Researcher: The binder covers a surface built from a cysteine-bearing loop, a short strand and the turn leading into it. The target is a chemokine interleukin-8-like domain-containing protein from Percomorphaceae.

Target sequence: MSLKILSIALLLLSSCCHSSARPGSKSPCCAVVTSVDMSPEVVGQTYSEQAARGPCVKAIIFNTEFGALCADPDARWVKDLTAKMMKV

Starting minibinder: QVVEEVREAIKRGEIIPGPYHEDDDGYFWGEFADYRRRKVYLLEAENPNEFYLSVNGEDFPISKSEFEELKRLIFNQ

Modelled complex:
């Protein structure tokens, strides 16, 4: 019940505080992309692009209700969807 | 048991990749695309031998070898 649970809570608080005080010094990094058609899950009217850099691969980043999605820029559904959306 | 469930979900191709957060202490992200769309994180604590699998906000301690295997499975999709 104990010190391990309290310790995990402290780590979560550190991550939350770190996330809340997130330095914003670096862009998100998509290391893997999906080519699976996720058009039904995408929300909003904006997307962003990520250039390949180090461990990060070239990606289109969409928003979903469950978080950001790393999509393959060469997938047809991605090209079709981004044509209707605003790049940020 | 949760660790095994996550491993099986990755093998079934049920992980939808999200961005890796580079400026944190090695946090790695993955999201399940199963019926519940739960968020999964691999966490590396500041203490060198503390590794966790976070599922939907609940942290489960894992070994270093489990952490590295899950990371490899996620990145090799």
């Amino acid at each position: 019940m104990s010190l391990k649970i309290l310790s995990i809570a402290l780590l979560l608080l550190s991550s939350c505080c770190h996330s809340s005080a997130r330095p914003g010094s670096k862009s998100p990094c998509c290391a893997v992309v999906t080519s699976v058609d996720m058009s039904p899950e995408v929300v909003g009217q904006t997307y962003s692009e990520q250039a390949a850099r180090g461990p990060c691969v070239k990606a289109i980043i969409f928003n979903t209700e469950f978080g950001a999605l790393c999509a393959d820029p060469d997938a047809r559904w991605v090209k079709d969807l981004t044509a209707k959306m605003m790049k940020v | 048991q949760v660790v095994e469930e996550v491993r099986e979900a990755i093998k079934r191709g049920e992980i939808i990749p999200g961005p890796y957060h580079e400026d944190d202490d090695g946090y790695f992200w993955g999201e399940f695309a199963d019926y519940r769309r739960r968020k999964v994180y691999l966490l590396e604590a500041e203490n060198p031998n503390e590794f966790y699998l976070s599922v939907n906000g609940e942290d489960f301690p894992i070994s270093k070898s489990e952490f590295e295997e899950l990371k490899r499975l996620i990145f090799n999709q």

Modeller: The structures are computed and all binding outcomes are inferred from them, with nothing measured. The binder's first strand lies along the target, pairing Pro17 and Tyr20 backbone to backbone with target Cys70 and Cys29. Each design is compared with its parent, the best so far.

Researcher: What does H21E/V40R/D59S do to the starting binder?

Modeller: Predicted affinity increases greatly, making this the parent. None of the old residues has a steady contact. In a shifted pose, Glu21 on the first strand hydrogen-bonds to target Ser25 and rests against Pro28. Arg40 on the third strand bonds to the backbone of target Glu65 and lies against Phe66. Ser59 makes no lasting contact. The new polar bonds plausibly help, though no substitution is isolated.

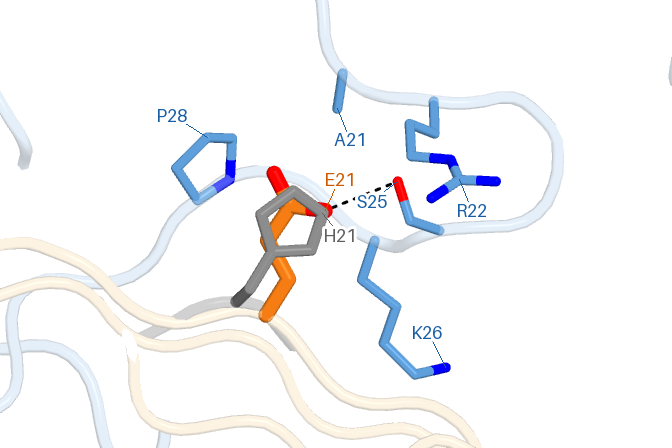
H21E near target Ser25, Lys26 and Pro28, with the old side chain gray, the new one orange and target residues blue. Only one of the repeated predictions is pictured each time, with dashes for its possible hydrogen bonds; the description keeps to bonds found in a majority of the models.

Researcher: And P19K/A33G/R40Y?

Modeller: It is predicted to bind far worse, with no reliable placement on the target. In the parent, Pro19 nestles against target Pro28, Ala68 and Cys70, while Ala33 and Arg40 touch Phe66. Lysine may suit that nonpolar patch poorly, and glycine may loosen the second strand.

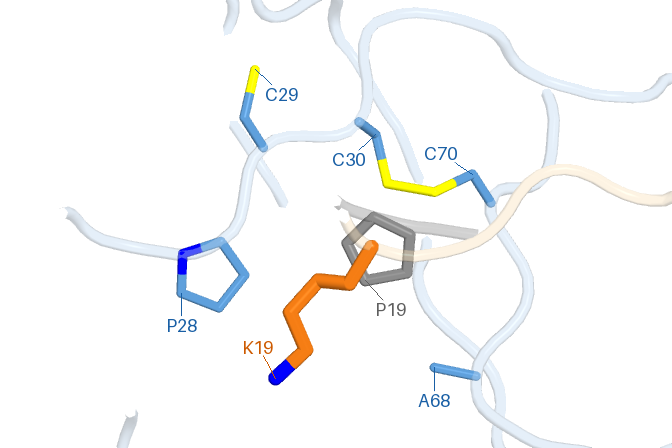
P19K laid onto the parent's pose, near target Pro28, Ala68 and Cys70.

Researcher: How about I16M/G18L/N76F?

Modeller: Predicted affinity decreases sharply. Met16 keeps isoleucine's contacts with target Met38 and Leu69, but trades Thr34 for Thr64 and Phe66. Leu18 presses on target Gly67 and Ala68, where glycine only grazes the strand, and Phe76 near the binder's end reaches target Ala31. Despite the added packing, binder Glu31 loses its bond to the target backbone, so the bulk may be crowding the interface.

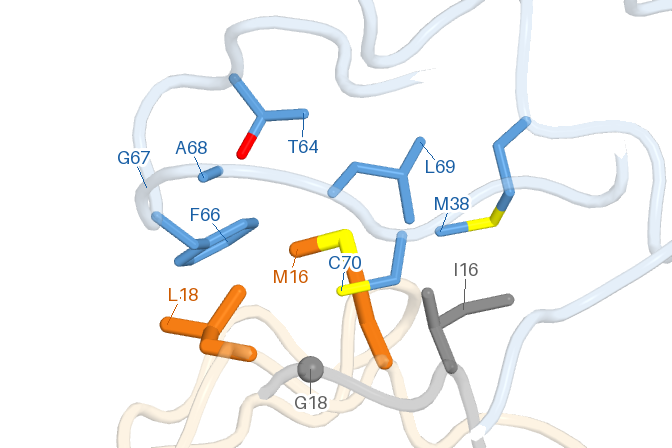
I16M and G18L beside target Met38, Phe66, Ala68 and Leu69.

Researcher: What happens with P19A/E31Y/N76K?

Modeller: These are predicted to be very damaging. Ala19 touches only target Cys29, abandoning proline's patch. On the second strand, Tyr31 has no steady contact, whereas glutamate bonds to the backbone of target Ala68. Lys76 settles against target Val32, which apparently cannot compensate.

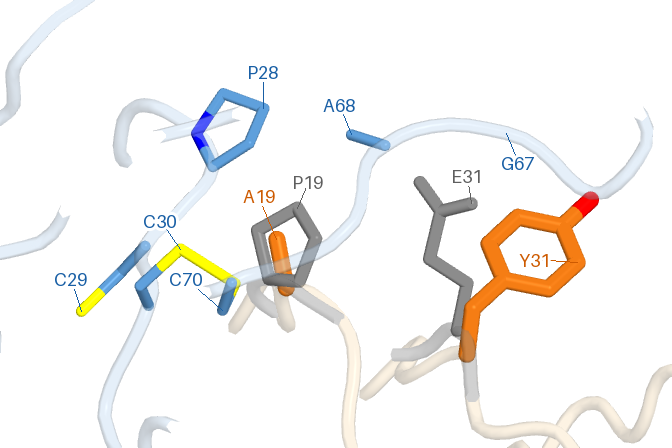
P19A and E31Y near target Pro28, Cys29, Ala68 and Cys70.

Researcher: What about P17L/E31K?

Modeller: Predicted binding is much worse, and the complex has no dependable pose. The parent's Pro17 sits against target Val32, Val33 and Thr34, and its ring may hold the backbone ready to pair with Cys70. Leucine lacks that restraint, while Lys31 cannot accept a hydrogen bond as glutamate does. Either could be responsible.

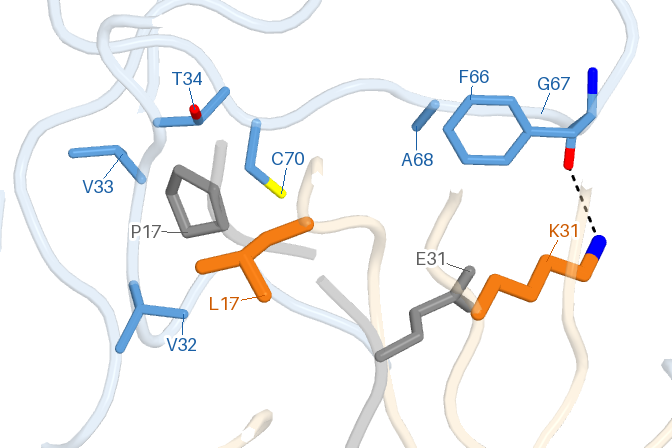
P17L and E31K near target Val32, Val33, Ala68 and Cys70.

Researcher: And R40L alone?

Modeller: Predicted affinity falls steeply. Leucine keeps neither arginine's bond to the target Glu65 backbone nor its packing on Phe66. The pose shifts, and binder Glu31 leaves target Ala68. I infer that a hydrocarbon side chain is a poor partner for this turn's exposed backbone.

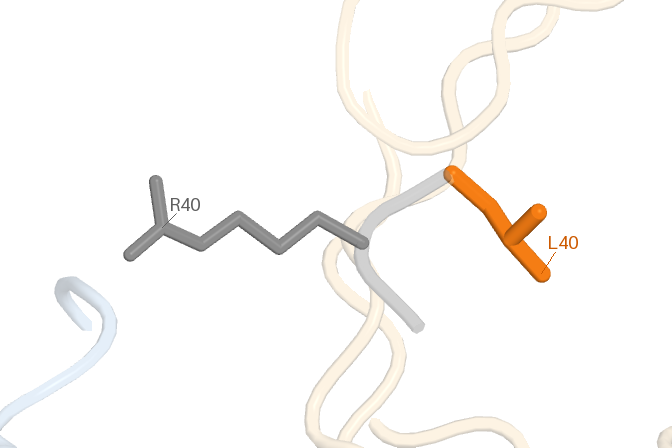
R40L, with the old binder laid onto the new pose and no target residue close enough to draw.

Researcher: What does R40S do?

Modeller: It is predicted to bind better and becomes the parent. Serine still touches target Phe66, and bonds to that residue's backbone instead of Glu65's. The binder's loop residue Tyr35 also gains packing on target Glu41 and Thr64, with a hydrogen bond to the latter. A short polar side chain may let this region settle more snugly, and positive charge here appears unnecessary.

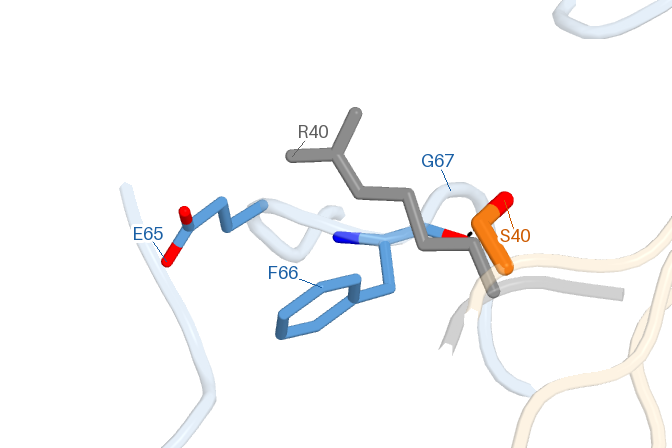
R40S beside target Glu65, Phe66 and Gly67.

Researcher: How does P19S fare?

Modeller: The substitution is predicted to be severely damaging. Serine touches target Pro28 and Cys29 instead of Ala68 and Cys70, and binder Glu31 and Tyr35 lose their hydrogen bonds to the target. As the only change, it suggests that proline's rigid, nonpolar ring helps seat the wider interface.

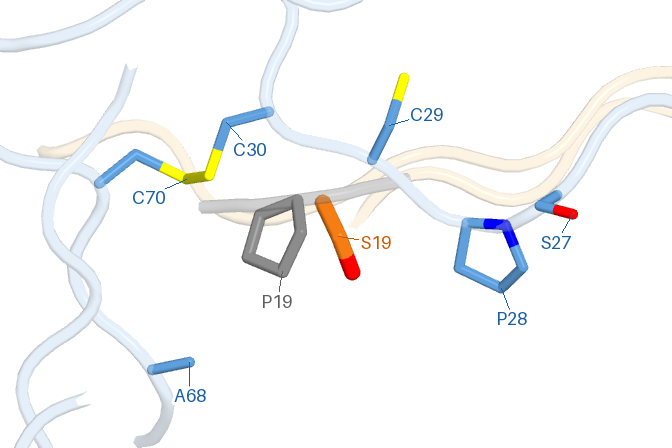
P19S among target Pro28, Cys29, Ala68 and Cys70.

Researcher: And Y20F/E31D/E69A?

Modeller: They are predicted to be tolerated, with about the same affinity, so the parent stays. Phe20 keeps the backbone pairing and packing with target Cys29 but loses Ala31. The shorter Asp31 drops the bond to target Ala68, and position 69, in the binder's second helix, has no steady contact either way. The tyrosine hydroxyl and the Glu31 bond both look dispensable here.

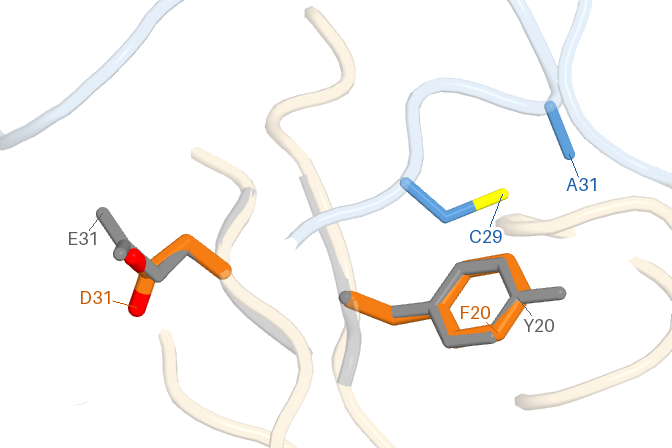
Y20F and E31D near target Cys29 and Ala31, with the old binder laid onto the new pose.

Researcher: What comes of K11E/E22R?

Modeller: Predicted affinity increases, and this design takes over as parent. Position 11, in the first helix, has no steady contact before or after. Arg22 on the first strand just brushes target Lys26, where glutamate has no lasting partner. Binder Pro19 regains target Pro28, while Ile16 loses Leu69. These contacts don't readily explain the gain.

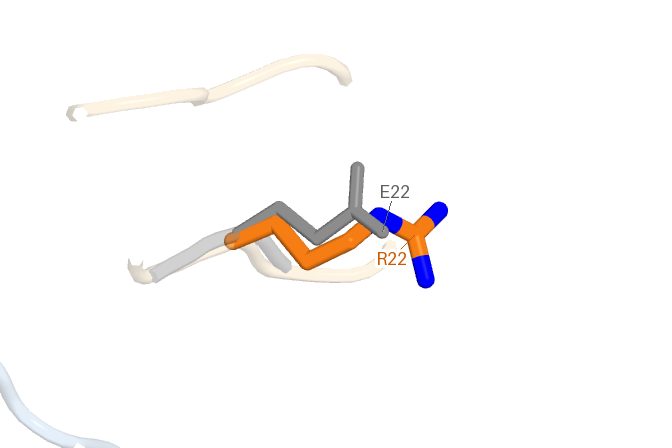
E22R, with the old binder laid onto the new pose and no target residue near enough to show.

Researcher: How about P17L/G18P?

Modeller: The pair is predicted to bind far worse, and no trustworthy pose emerges. Pro17 normally rests on target Val32 and Val33, with Gly18 skimming Ala68 through Cys70. Moving the proline along by one residue adds bulk there and removes a backbone NH, which could disrupt the strand pairing.

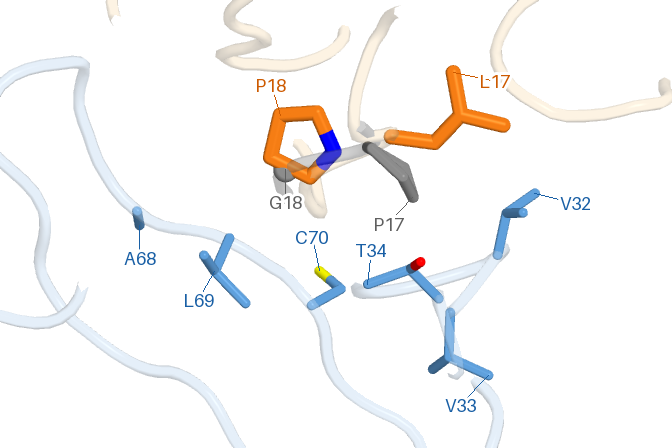
P17L and G18P laid onto the parent's pose, beside target Val32, Val33 and Ala68 through Cys70.

Researcher: And Y35N/R38N/F75A?

Modeller: Predicted affinity drops heavily, leaving the pose uncertain. The parent's Tyr35 lies across target Met38, Glu41, Thr64 and Phe66. Its Arg38, on the third strand, forms salt bridges with target Glu41 and Glu65 and touches Phe66. Asparagines offer neither the ring nor the charge. Phe75 only grazes target Ala31 and Val32, but shrinking it could also disturb the second helix.

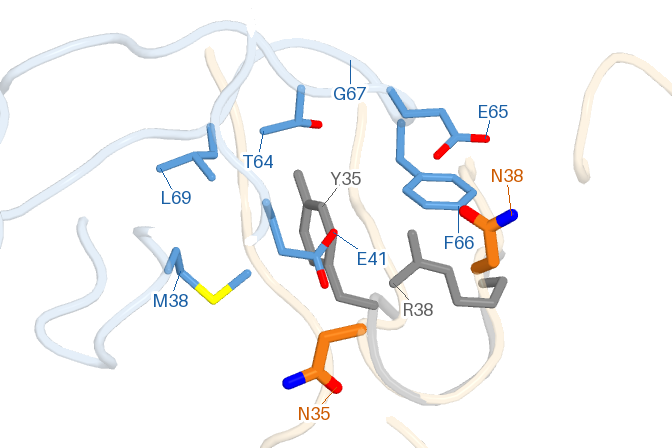
Y35N and R38N laid onto the parent's pose, near target Met38, Glu41, Glu65 and Phe66.

Researcher: What does E11K/E14D do?

Modeller: Predicted affinity is essentially unchanged, and the parent is kept. Neither the helix position nor the loop position contacts the target steadily, before or after. Since restoring Lys11 has no apparent cost, Arg22 may account for the earlier gain, though the accompanying Asp14 leaves that uncertain.

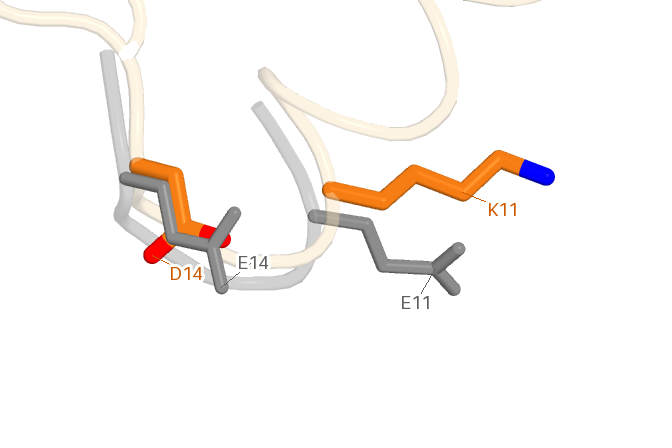
E11K and E14D, with no target residue close enough to draw.

Researcher: What about P17R/Y35F/R38V?

Modeller: This combination is predicted to be highly damaging, with no clear bound arrangement. Arginine puts a charge where proline meets target Val32 and Val33. Phenylalanine lacks the hydroxyl available to bond with target Thr64, and valine cannot form salt bridges to Glu41 and Glu65. The effects can't be separated.

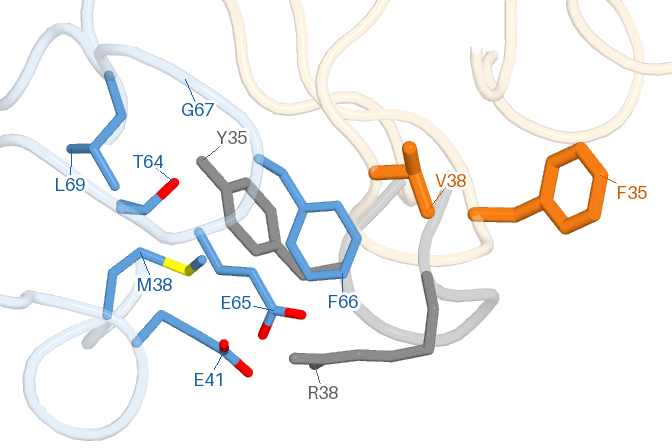
Y35F and R38V laid onto the parent's pose, near target Glu41, Thr64, Glu65 and Phe66.

Researcher: And A9F/R38K/S40Y?

Modeller: Predicted binding is far worse, and the placement is unreliable. Lys38 keeps the charge but lacks arginine's broad group for bridging the target glutamates. Tyr40 is probably too large to reproduce serine's bond to the target Phe66 backbone. Ala9 has no steady target contact, so phenylalanine there might act through the binder's fold.

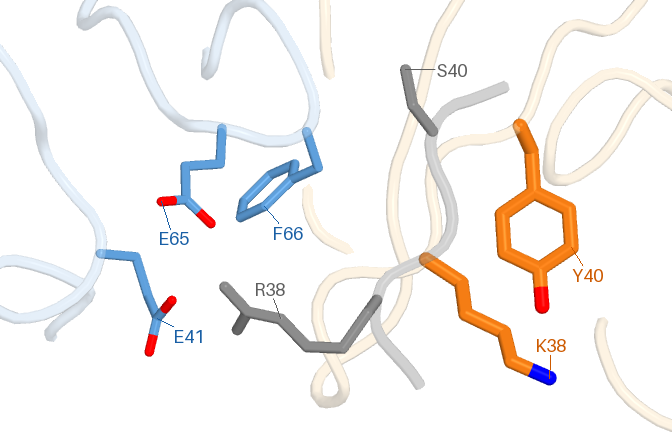
R38K and S40Y near target Glu41, Glu65 and Phe66.

Researcher: How does R38Y/S40I/F75I fare?

Modeller: Predicted affinity decreases greatly, without a credible pose. Tyr38 has no charge for target Glu41 and Glu65, and Ile40 has no hydroxyl for the Phe66 backbone. Ile75 alters a marginal contact with target Ala31 and Val32. The result fits a need for polar partners around the turn, without singling out a position.

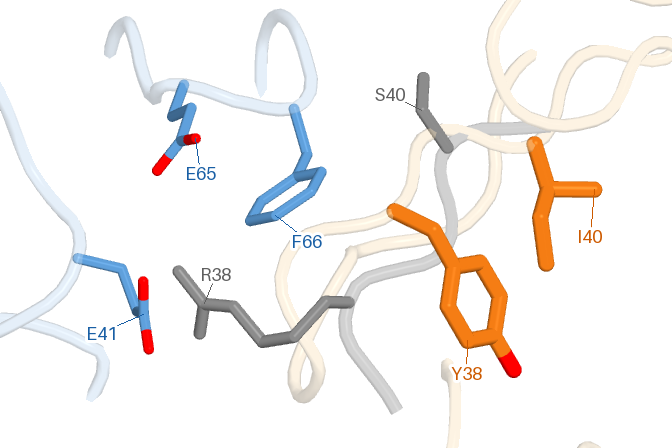
R38Y and S40I laid onto the parent's pose, beside target Glu41, Glu65 and Phe66.

Researcher: What happens with G18V/E44Y?

Modeller: It is predicted to bind much worse. Val18 still only grazes target Ala68 and Cys70. On the third strand, Tyr44 gives up glutamate's hydrogen bond to target His18 and touches Lys4 instead. The pose shifts, and binder Glu31 and Tyr35 lose their hydrogen bonds. Both valine's branching and the lost histidine bond are plausible causes.

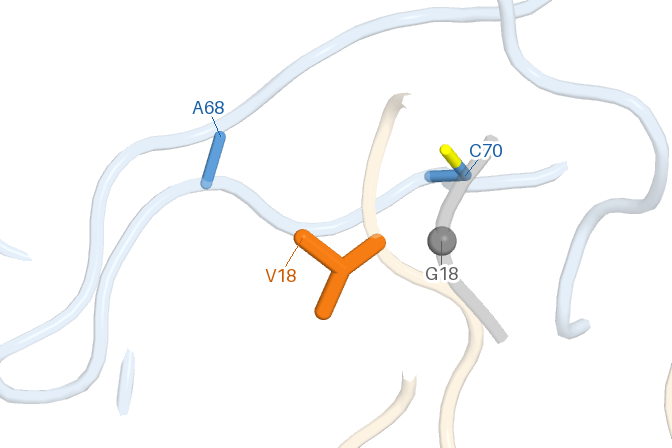
G18V near target Ala68 and Cys70, with the old binder laid onto the new pose.

Researcher: And P19E/E46D/Q77M?

Modeller: Predicted affinity decreases. Glu19 keeps target Pro28 and Ala68 but exchanges Cys70 for Cys29. Asp46 hydrogen-bonds to target His18, where glutamate packs, and the terminal Met77 only skims target Ala31, much as glutamine does. Binder Glu31 and Tyr35 lose their hydrogen bonds, as with P19S, which suggests the missing proline contributes.

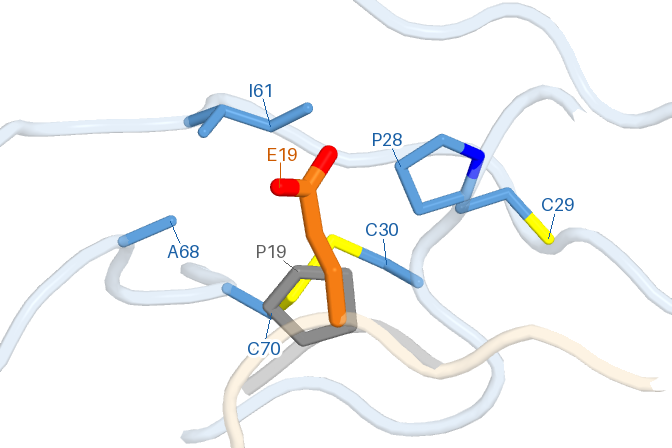
P19E near target Pro28, Cys29, Ala68 and Cys70.

Researcher: Which design is best overall?

Modeller: The one carrying K11E/H21E/E22R/V40S/D59S, which is predicted to bind far better than the starting binder and has a confidently modelled interface.

Final sequence: QVVEEVREAIERGEIIPGPYERDDDGYFWGEFADYRRRKSYLLEAENPNEFYLSVNGESFPISKSEFEELKRLIFNQ

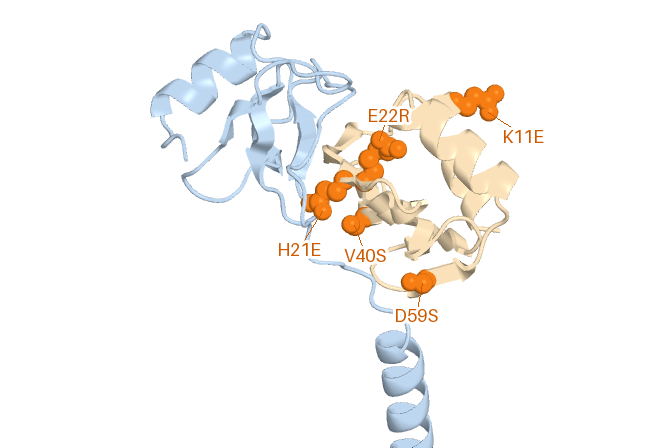
The final complex, with the target pale blue, the binder pale orange and side chains that differ from the start as orange spheres.

Researcher: So what does this target want from a binder?

Modeller: The predictions favor a strand paired with target Cys29 and Cys70, carrying Ile16, Pro17, Gly18, Pro19 and an aromatic residue at 20. Around target Phe66, they favor binder Tyr35 for packing and hydrogen bonding, Arg38 for the target glutamates, and a small polar serine at 40. Binder Glu44, Glu46 and Tyr52 also meet target His18, though their value is less clear.

The firmest evidence is for Pro19 and Ser40, since the other positions change only in combinations. Binder positions 11, 14 and 69 appear permissive, and aspartate can stand in at 31. The predictions argue against replacing either proline, adding bulk at 18, stripping the charge from 38, or putting a large hydrophobic side chain at 40.